# Shaping a nanobody against a plant leucine-rich repeat protein

An exposed phenylalanine sits among the strands and loops of this target site, with other aromatic and charged side chains nearby. The target is a leucine-rich repeat-containing N-terminal plant-type domain-containing protein from Cupressales, possibly just one domain of it, and the binder is a nanobody. All structures and outcomes here come from computer prediction, and real binding may differ.

Target sequence: MAASTPSTWIFVYSLVAGFVIGNLLSTPCHANEEGDALIDVKNMMHDPQNVLQSWDPSLVDPCTWFRITCDNNGRVTRIDLALSGLSGTLSPRIGDLPNLQYLHLFRNSLSGNLPTSLGKLKNLIALTVNGNKFSGNIPTSITQLSHLRFLDLSDNQLSGPVPTGGSLSRFGYDR

Starting nanobody: QVQLQESGGGLVQPGGSLRLSCAASGTDYFILLMGWYRQAPGKERELVASITHRGSTKYAESVEGRFTISRDNVKNTLYLQMNSLKPEDTAMYYCRDIIDDSWGQGTQVTVSS

Predicted starting complex, target first:
């Protein structure tokens, strides 16, 4: 279709600019996969103390969120939610944080199963979920956590054998 | 980055007591496993006692029954009560965040008549 007027030309240019802007906005949304995972984690919990209020999907960088710590490359390395009055369940999307080193959830009222996706956290150093209402079996996928040096699953309703392979067999720290 | 500051060292007679403190700063999270280490002249650092965020403790055999480790999770402060001190307890004492491998500068304990 040939453009025959200045208005037609401006309209075609505006549509192209609008389409490019829309695609650029969609592309940055994909770059926030850790933020999206954390929002899913937030949405599966009940937070009467508003500890998670700053976890806002409109913010591009989850490294600014309360209780979130990142490395120098802007990747999430720590989640510190101990003693926060949280209930509900732990989303399996917690496993979508590949650089996570420390996950502290102890002394809340979280329930349901520990997600098998915890085994995807290849860099995890410490996992504390003690003093919650977690149930079901301890996921055997936790044996895949070769960097794990501290694990506390006590004071829950968990069953099954305690993981004994991988990094847990190599260090003598208290579990 | 956590910063650890020891205090409470000094000179004491055999049989005496000291209380060491270690203040942790530069963090807004719980330190999971803290410990006291000591290094006598010409020796390697050795673990004296450790304590988890839940209060579970371990002691070196040489100090068990004489030393008591404790912590205040609100103040993020570690303590070592040292009773019935002996000349062989003379050392530089260090506070450590064991999981993150952060060390304090140390405080000297000297037990001599």
């Amino acid at each position: 279709m040939a453009a025959s007027t200045p208005s037609t030309w401006i309209f075609v240019y505006s549509l192209v600019a609008g389409f490019v802007i829309g695609n650029l906005l969609s592309t940055p949304c994909h770059a926030n996969e850790e933020g999206d995972a954390l929002i899913d984690v937030k949405n599966m919990m009940h937070d009467p103390q508003n500890v998670l209020q700053s976890w806002d999907p409109s913010l591009v960088d989850p490294c600014t969120w309360f209780r979130i710590t990142c490395d120098n490359n802007g990747r999430v390395t720590r989640i510190d939610l101990a003693l926060s009055g949280l209930s509900g369940t732990l989303s399996p999307r917690i496993g979508d944080l590949p650089n996570l080193q420390y996950l502290h959830l102890f002394r809340n009222s979280l329930s349901g199963n520990l997600p098998t996706s915890l085994g995807k956290l290849k860099n995890l150093i410490a996992l504390t979920v003690n003093g919650n209402k977690f149930s079901g079996n301890i996921p055997t996928s936790i044996t895949q956590l070769s960097h794990l040096r501290f694990l506390d699953l006590s004071d829950n309703q968990l069953s099954g054998p305690v993981p004994t392979g991988g990094s847990l067999s190599r260090f003598g720290y208290d579990r | 980055q956590v910063q650890l500051q020891e205090s409470g060292g000094g000179l004491v007679q055999p049989g005496g007591s000291l209380r060491l403190s270690c203040a942790a700063s530069g963090t807004d999270y719980f330190i999971l496993l803290m410990g006291w280490y000591r290094q006598a002249p010409g020796k390697e650092r050795e673990l004296v006692a450790s304590i988890t965020h839940r209060g579970s403790t371990k002691y070196a055999e040489s100090v068990e029954g004489r030393f008591t480790i404790s912590r205040d999770n609100v103040k993020n402060t570690l303590y070592l009560q040292m009773n019935s001190l002996k000349p062989e307890d003379t050392a530089m004492y260090y506070c450590r965040d064991i999981i993150d491998d952060s060390w304090g500068q140390g405080t000297q304990v000297t037990v001599s008549s």

Numbering is sequential along each chain, with no antibody scheme. Mutations are always in the binder, and each trial is compared with the parent, the best design up to that point.

## Trial 1

What happens with D28M and L32Y in CDR1, R54Y in CDR2 and I99A in CDR3?

Result: Predicted affinity rises, and this variant becomes the parent. The pose shifts. Where L32 lay against target H104, T128 and F150, Y32 reaches F106, T128, N130, F150 and D152 and hydrogen-bonds to D152, a mixed surface that suits a ring with a hydroxyl. Y54 trades arginine's salt bridges to target D152 and D155 for packing on R107. M28 keeps a backbone hydrogen bond to target R67, while A99 still touches F150 but loses the backbone bond to R149. No single mutation can be credited.

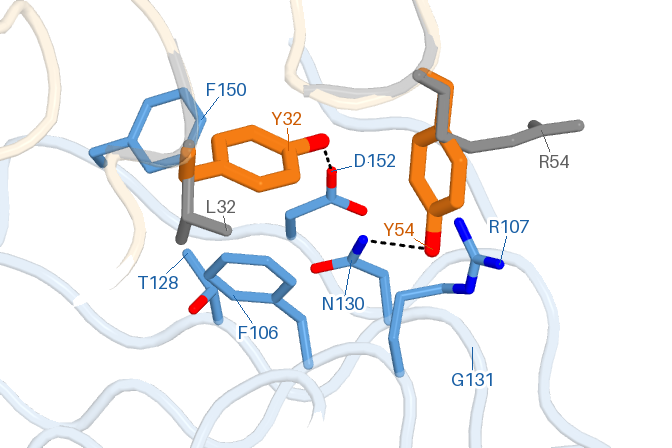
L32Y and R54Y near target F106, R107 and D152, with the old binder laid onto the new pose, old side chains gray, new ones orange and target residues blue. Dashes in these pictures mark polar contacts in a single prediction; some don't hold up in repeat predictions, and the text doesn't count them.

## Trial 2

How do Y29K in CDR1, H53D and Y54Q in CDR2, and D100W in CDR3 fare?

Result: The set is predicted to be severely damaging, and the model cannot place the binder reliably. In the parent, D100 forms a salt bridge with target R78 and a hydrogen bond with H104. Tryptophan cannot supply that charge, but three aromatic side chains disappear too, so the cause is unresolved.

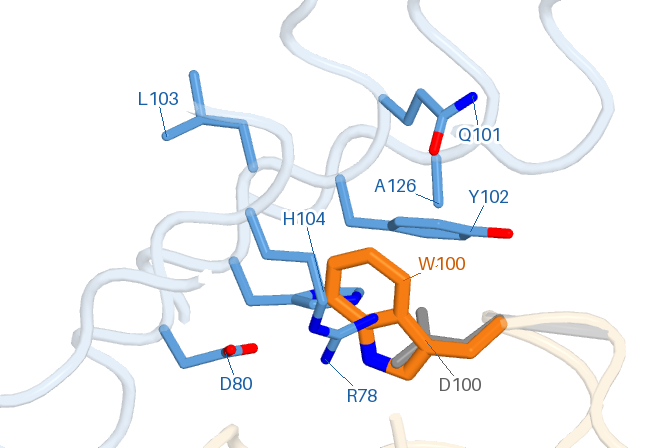
D100W, laid onto the parent's pose, near target R78, Y102 and H104.

## Trial 3

What does T27N in CDR1 do?

Result: It is strongly disfavored by the calculation, leaving the pose uncertain. T27 has no stable contact with the target, so the contacts offer no explanation.

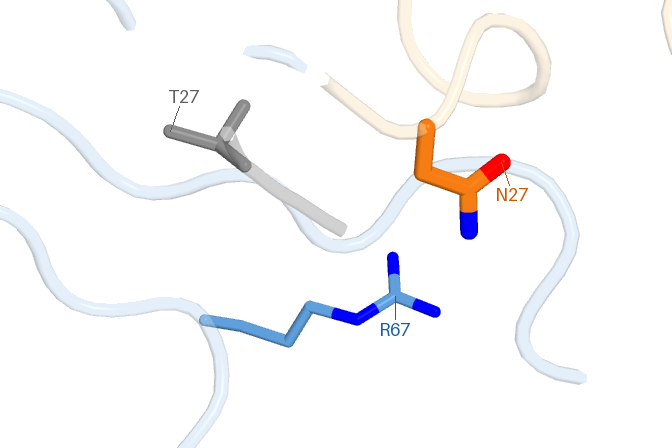
T27N, laid onto the parent's pose, beside target R67.

## Trial 4

What is the effect of Y29A in CDR1?

Result: The variant is predicted to bind worse, and no dependable pose emerges. Y29 rests against target R78 and D80. Alanine is too short to cover them, which may remove support this parent needs.

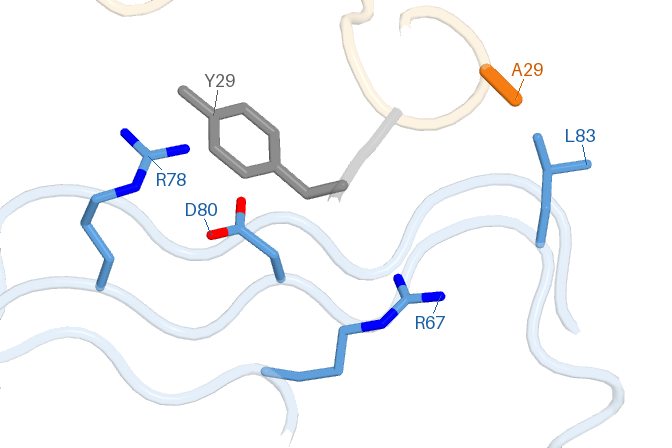
Y29A, laid onto the parent's pose, near target R78 and D80.

## Trial 5

What comes of M28W and F30N in CDR1, Y54D in CDR2 and R96D in CDR3?

Result: They are predicted to be tolerated, with about no net change, and the parent stays. D54 forms a salt bridge with target R107 but lies near the like-charged D155. R96D removes a positive charge close to target R149. W28 lies against target F66 and R67 without the backbone bond, and N30 keeps L83 but loses A82. Gains and losses may cancel.

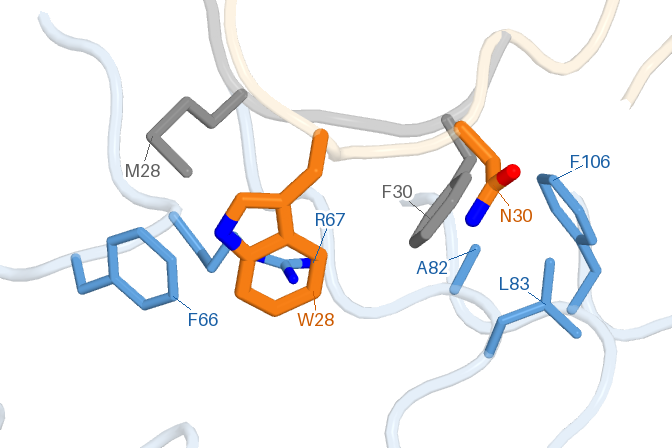
F30N and M28W near target F66, R67, A82 and L83.

## Trial 6

How does the design respond to T27N and F30I in CDR1 with H53E in CDR2?

Result: The combination is predicted to be advantageous and is carried forward. The pose shifts. H53 lay against target L83 and F106; E53 keeps F106 and adds a salt bridge to R107 and a hydrogen bond to N130. I30 covers the hydrophobic target pair L83 and F106, where F30 met A82 and L83. N27 only grazes target R67. Since T27N alone was disfavored, its companions probably offset it or change its setting.

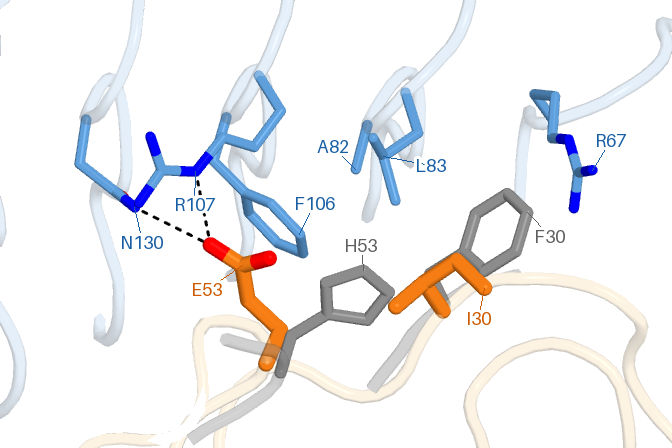
H53E and F30I near target L83, F106, R107 and N130.

## Trial 7

What follows from Y32E in CDR1?

Result: Predicted affinity falls sharply, and the binder's placement becomes unreliable. Y32 lies on target F106 and T128 and hydrogen-bonds to D152. Glutamate removes the ring and would bring a negative charge toward that aspartate, both plausible penalties.

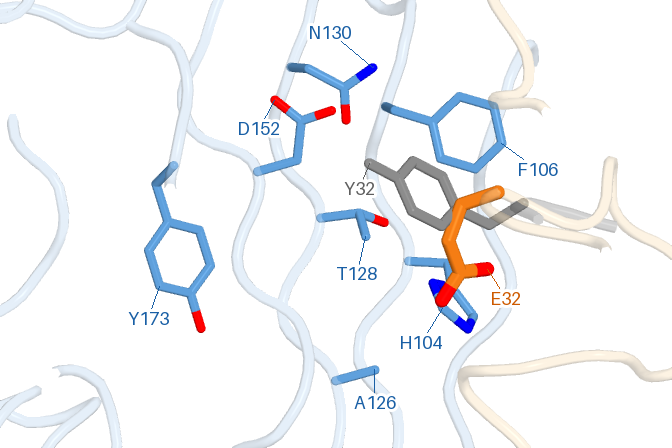
Y32E near target F106, T128 and D152.

## Trial 8

What does Y29A in CDR1 do in the current parent?

Result: It is strongly favored by the calculation and gives the new parent. Y29's hydrogen bond to target R78 and its packing on R78 and D80 are lost, and A29 only brushes the surface. The pose shifts, however, and N27 now lies against target R67 and hydrogen-bonds to the backbone of R67 and I68, while M28 loses its bond to R67.

Removing the ring may let the loop settle where asparagine's amide can work. The parent in trial 4 had threonine at 27 and also differed at 30 and 53, which may explain the opposite outcome.

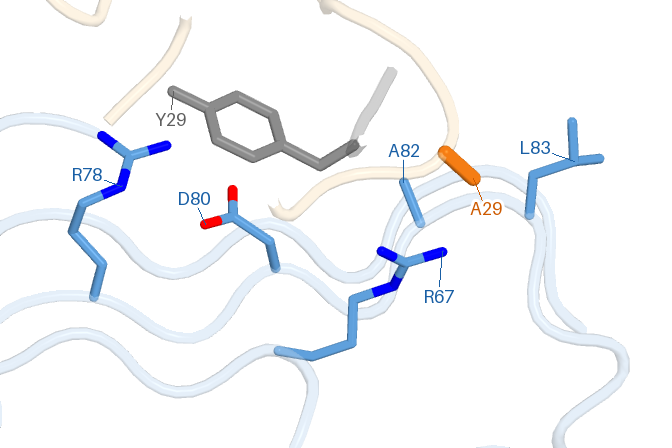
Y29A near target R67, R78, D80, A82 and L83.

## Trial 9

How does M28F in CDR1 fare?

Result: This variant is predicted to bind better and replaces the parent. M28 lay against target D80, whereas F28 restores the backbone hydrogen bond to R67. Binder N27 also gains a backbone bond to target R78. Both gains involve the binder's main chain, so the ring may help by positioning the loop.

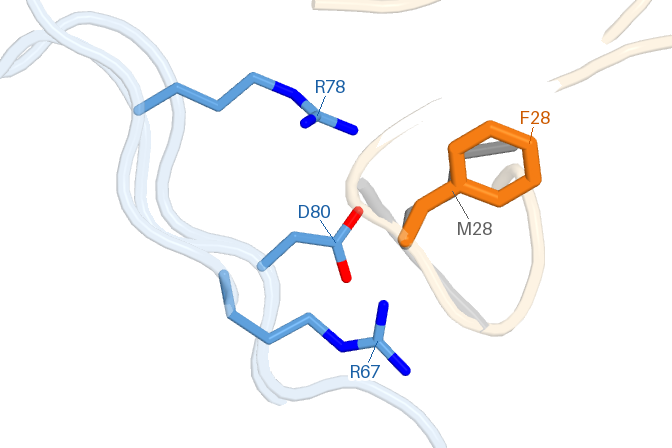
M28F near target R67, R78 and D80.

## Trial 10

What happens with Y32I and L33M in CDR1, Y54F in CDR2 and D101G in CDR3?

Result: Predicted affinity falls steeply, so the parent stays. I32 still meets target F106 and T128 but cannot hydrogen-bond to D152. M33 keeps target F150, F54 moves from the edge of D152 onto R107, and position 101 remains peripheral. Binder E53 also loses its salt bridge, and N27 its bond to target R78. These polar losses may matter, though no mutation is isolated.

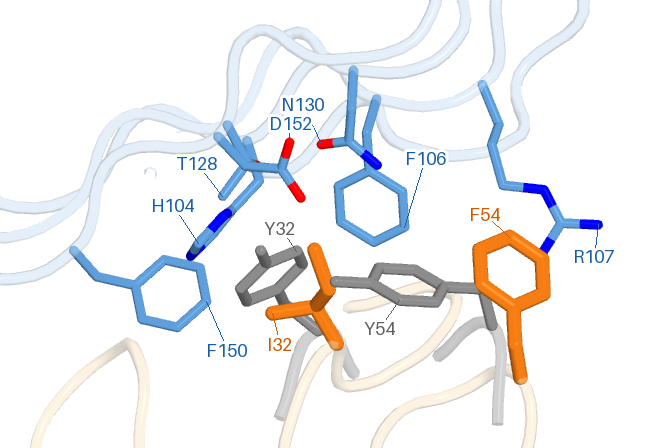
Y32I and Y54F near target F106, R107, T128 and D152.

## Trial 11

What is the effect of E53G in CDR2?

Result: It is predicted to be highly damaging. Glycine gives up the packing on target F106, the salt bridge to R107 and the hydrogen bond to N130. Binder Y54 moves against R107 and N130 but apparently cannot substitute for glutamate.

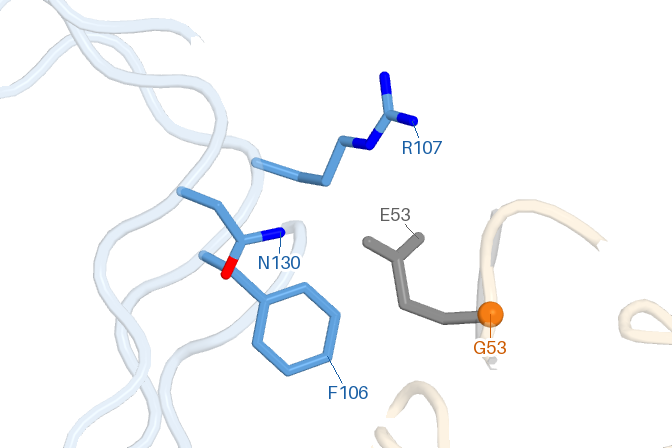
E53G near target F106, R107 and N130.

## Trial 12

What comes of F28D and Y32L in CDR1 with D100E in CDR3?

Result: The calculation strongly disfavors the set and yields no trustworthy pose. Leucine lacks the hydroxyl that binds target D152, and aspartate removes the ring at 28. E100 keeps the charge that pairs with target R78, but its extra length may fit poorly beside Y102 and H104. Any of these could contribute.

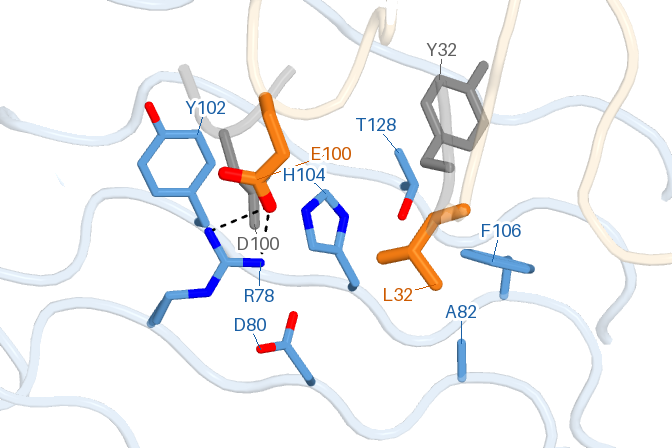
Y32L and D100E near target R78, Y102, H104 and F106.

## Trial 13

How do N27Y, I30L and I31L in CDR1 fare with A99L in CDR3?

Result: The variant is predicted to bind far worse, with its position unresolved. Tyrosine removes the amide that suits the backbone of target R67 and I68. The leucines alter side chains that meet target L83, F106 and F150, so the blame cannot be assigned.

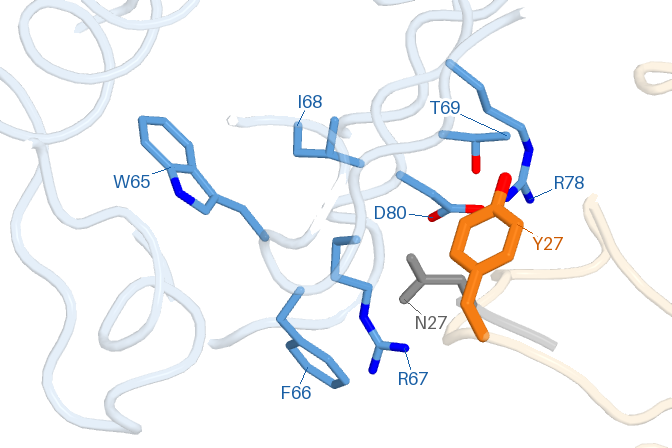
N27Y, laid onto the parent's pose, near target R67, I68 and R78.

## Trial 14

What does A99F in CDR3 do?

Result: Predicted affinity falls a long way. A99 touches target F150, and F99 extends to T128 and F171 as well. Yet binder L33 and I98 lose F150, and D100 no longer rests against target H104. The large ring seems to displace its neighbors' contacts.

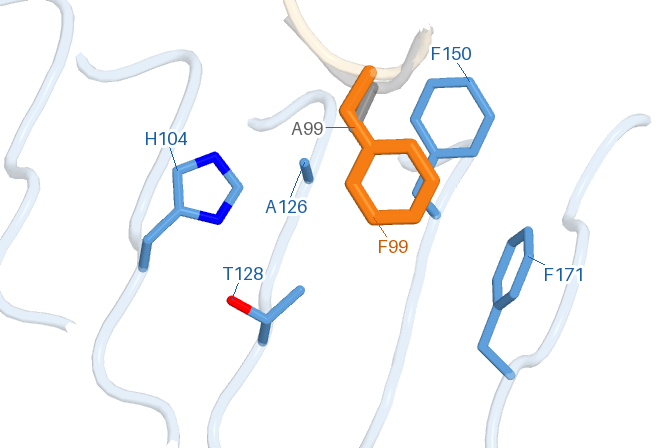
A99F near target T128, F150 and F171.

## Trial 15

What follows from F28W in CDR1?

Result: The mutation is predicted to be very damaging. W28 loses the backbone bond to target R67, and binder N27 loses its bond to target R78. Tryptophan may be too bulky for this loop arrangement, although it was tolerated alongside other mutations in the different parent of trial 5.

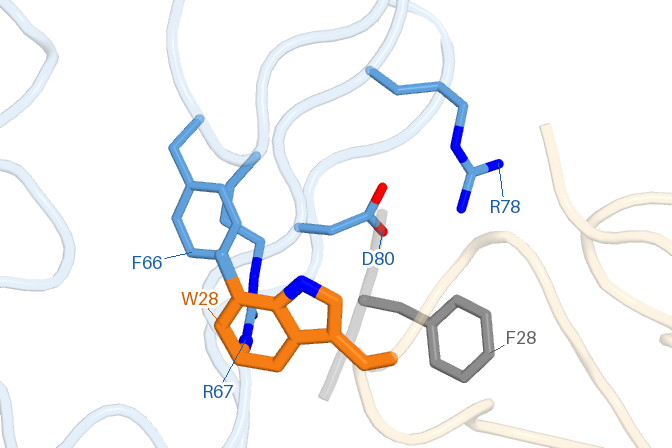
F28W near target F66, R67, R78 and D80.

## The best design

The trial 9 variant is best overall. It is predicted to bind far better than the start, with a confidently modelled interface, and carries T27N, D28F, Y29A, F30I, L32Y, H53E, R54Y and I99A.

Final nanobody: QVQLQESGGGLVQPGGSLRLSCAASGNFAIIYLMGWYRQAPGKERELVASITEYGSTKYAESVEGRFTISRDNVKNTLYLQMNSLKPEDTAMYYCRDIADDSWGQGTQVTVSS

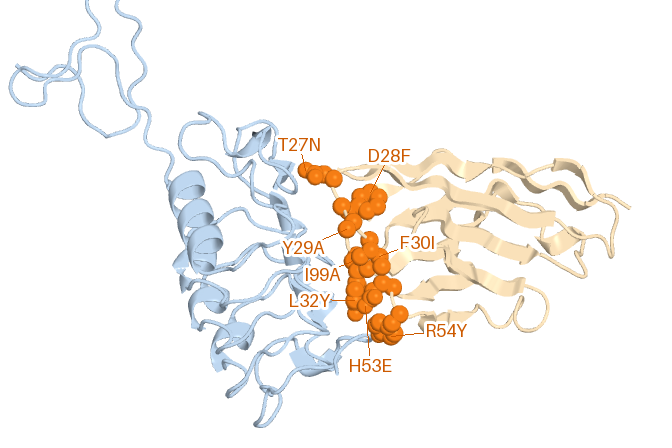
The final complex, with the target pale blue, the binder pale orange and side chains that differ from the start as orange spheres.

## What this target wants

The predictions favor a CDR1 that hydrogen-bonds along target R67, I68 and R78, using asparagine at binder position 27, phenylalanine at 28 and a small alanine at 29. These choices depend on context: T27N and Y29A were each disfavored alone in an earlier parent.

Single mutations also support tyrosine at binder position 32, for target F106, T128 and D152, and glutamate at 53, for target R107 and N130. In the model, hydrophobic binder residues complete the fit, with I30 on target L83 and F106, and L33, I98 and A99 around target F150. Binder D100 pairs with target R78 and H104, though it was never changed alone.

In this design, the predictions argue against glutamate at 32, glycine at 53, tryptophan at 28 and phenylalanine at 99. Extra bulk is disfavored where it costs neighboring contacts.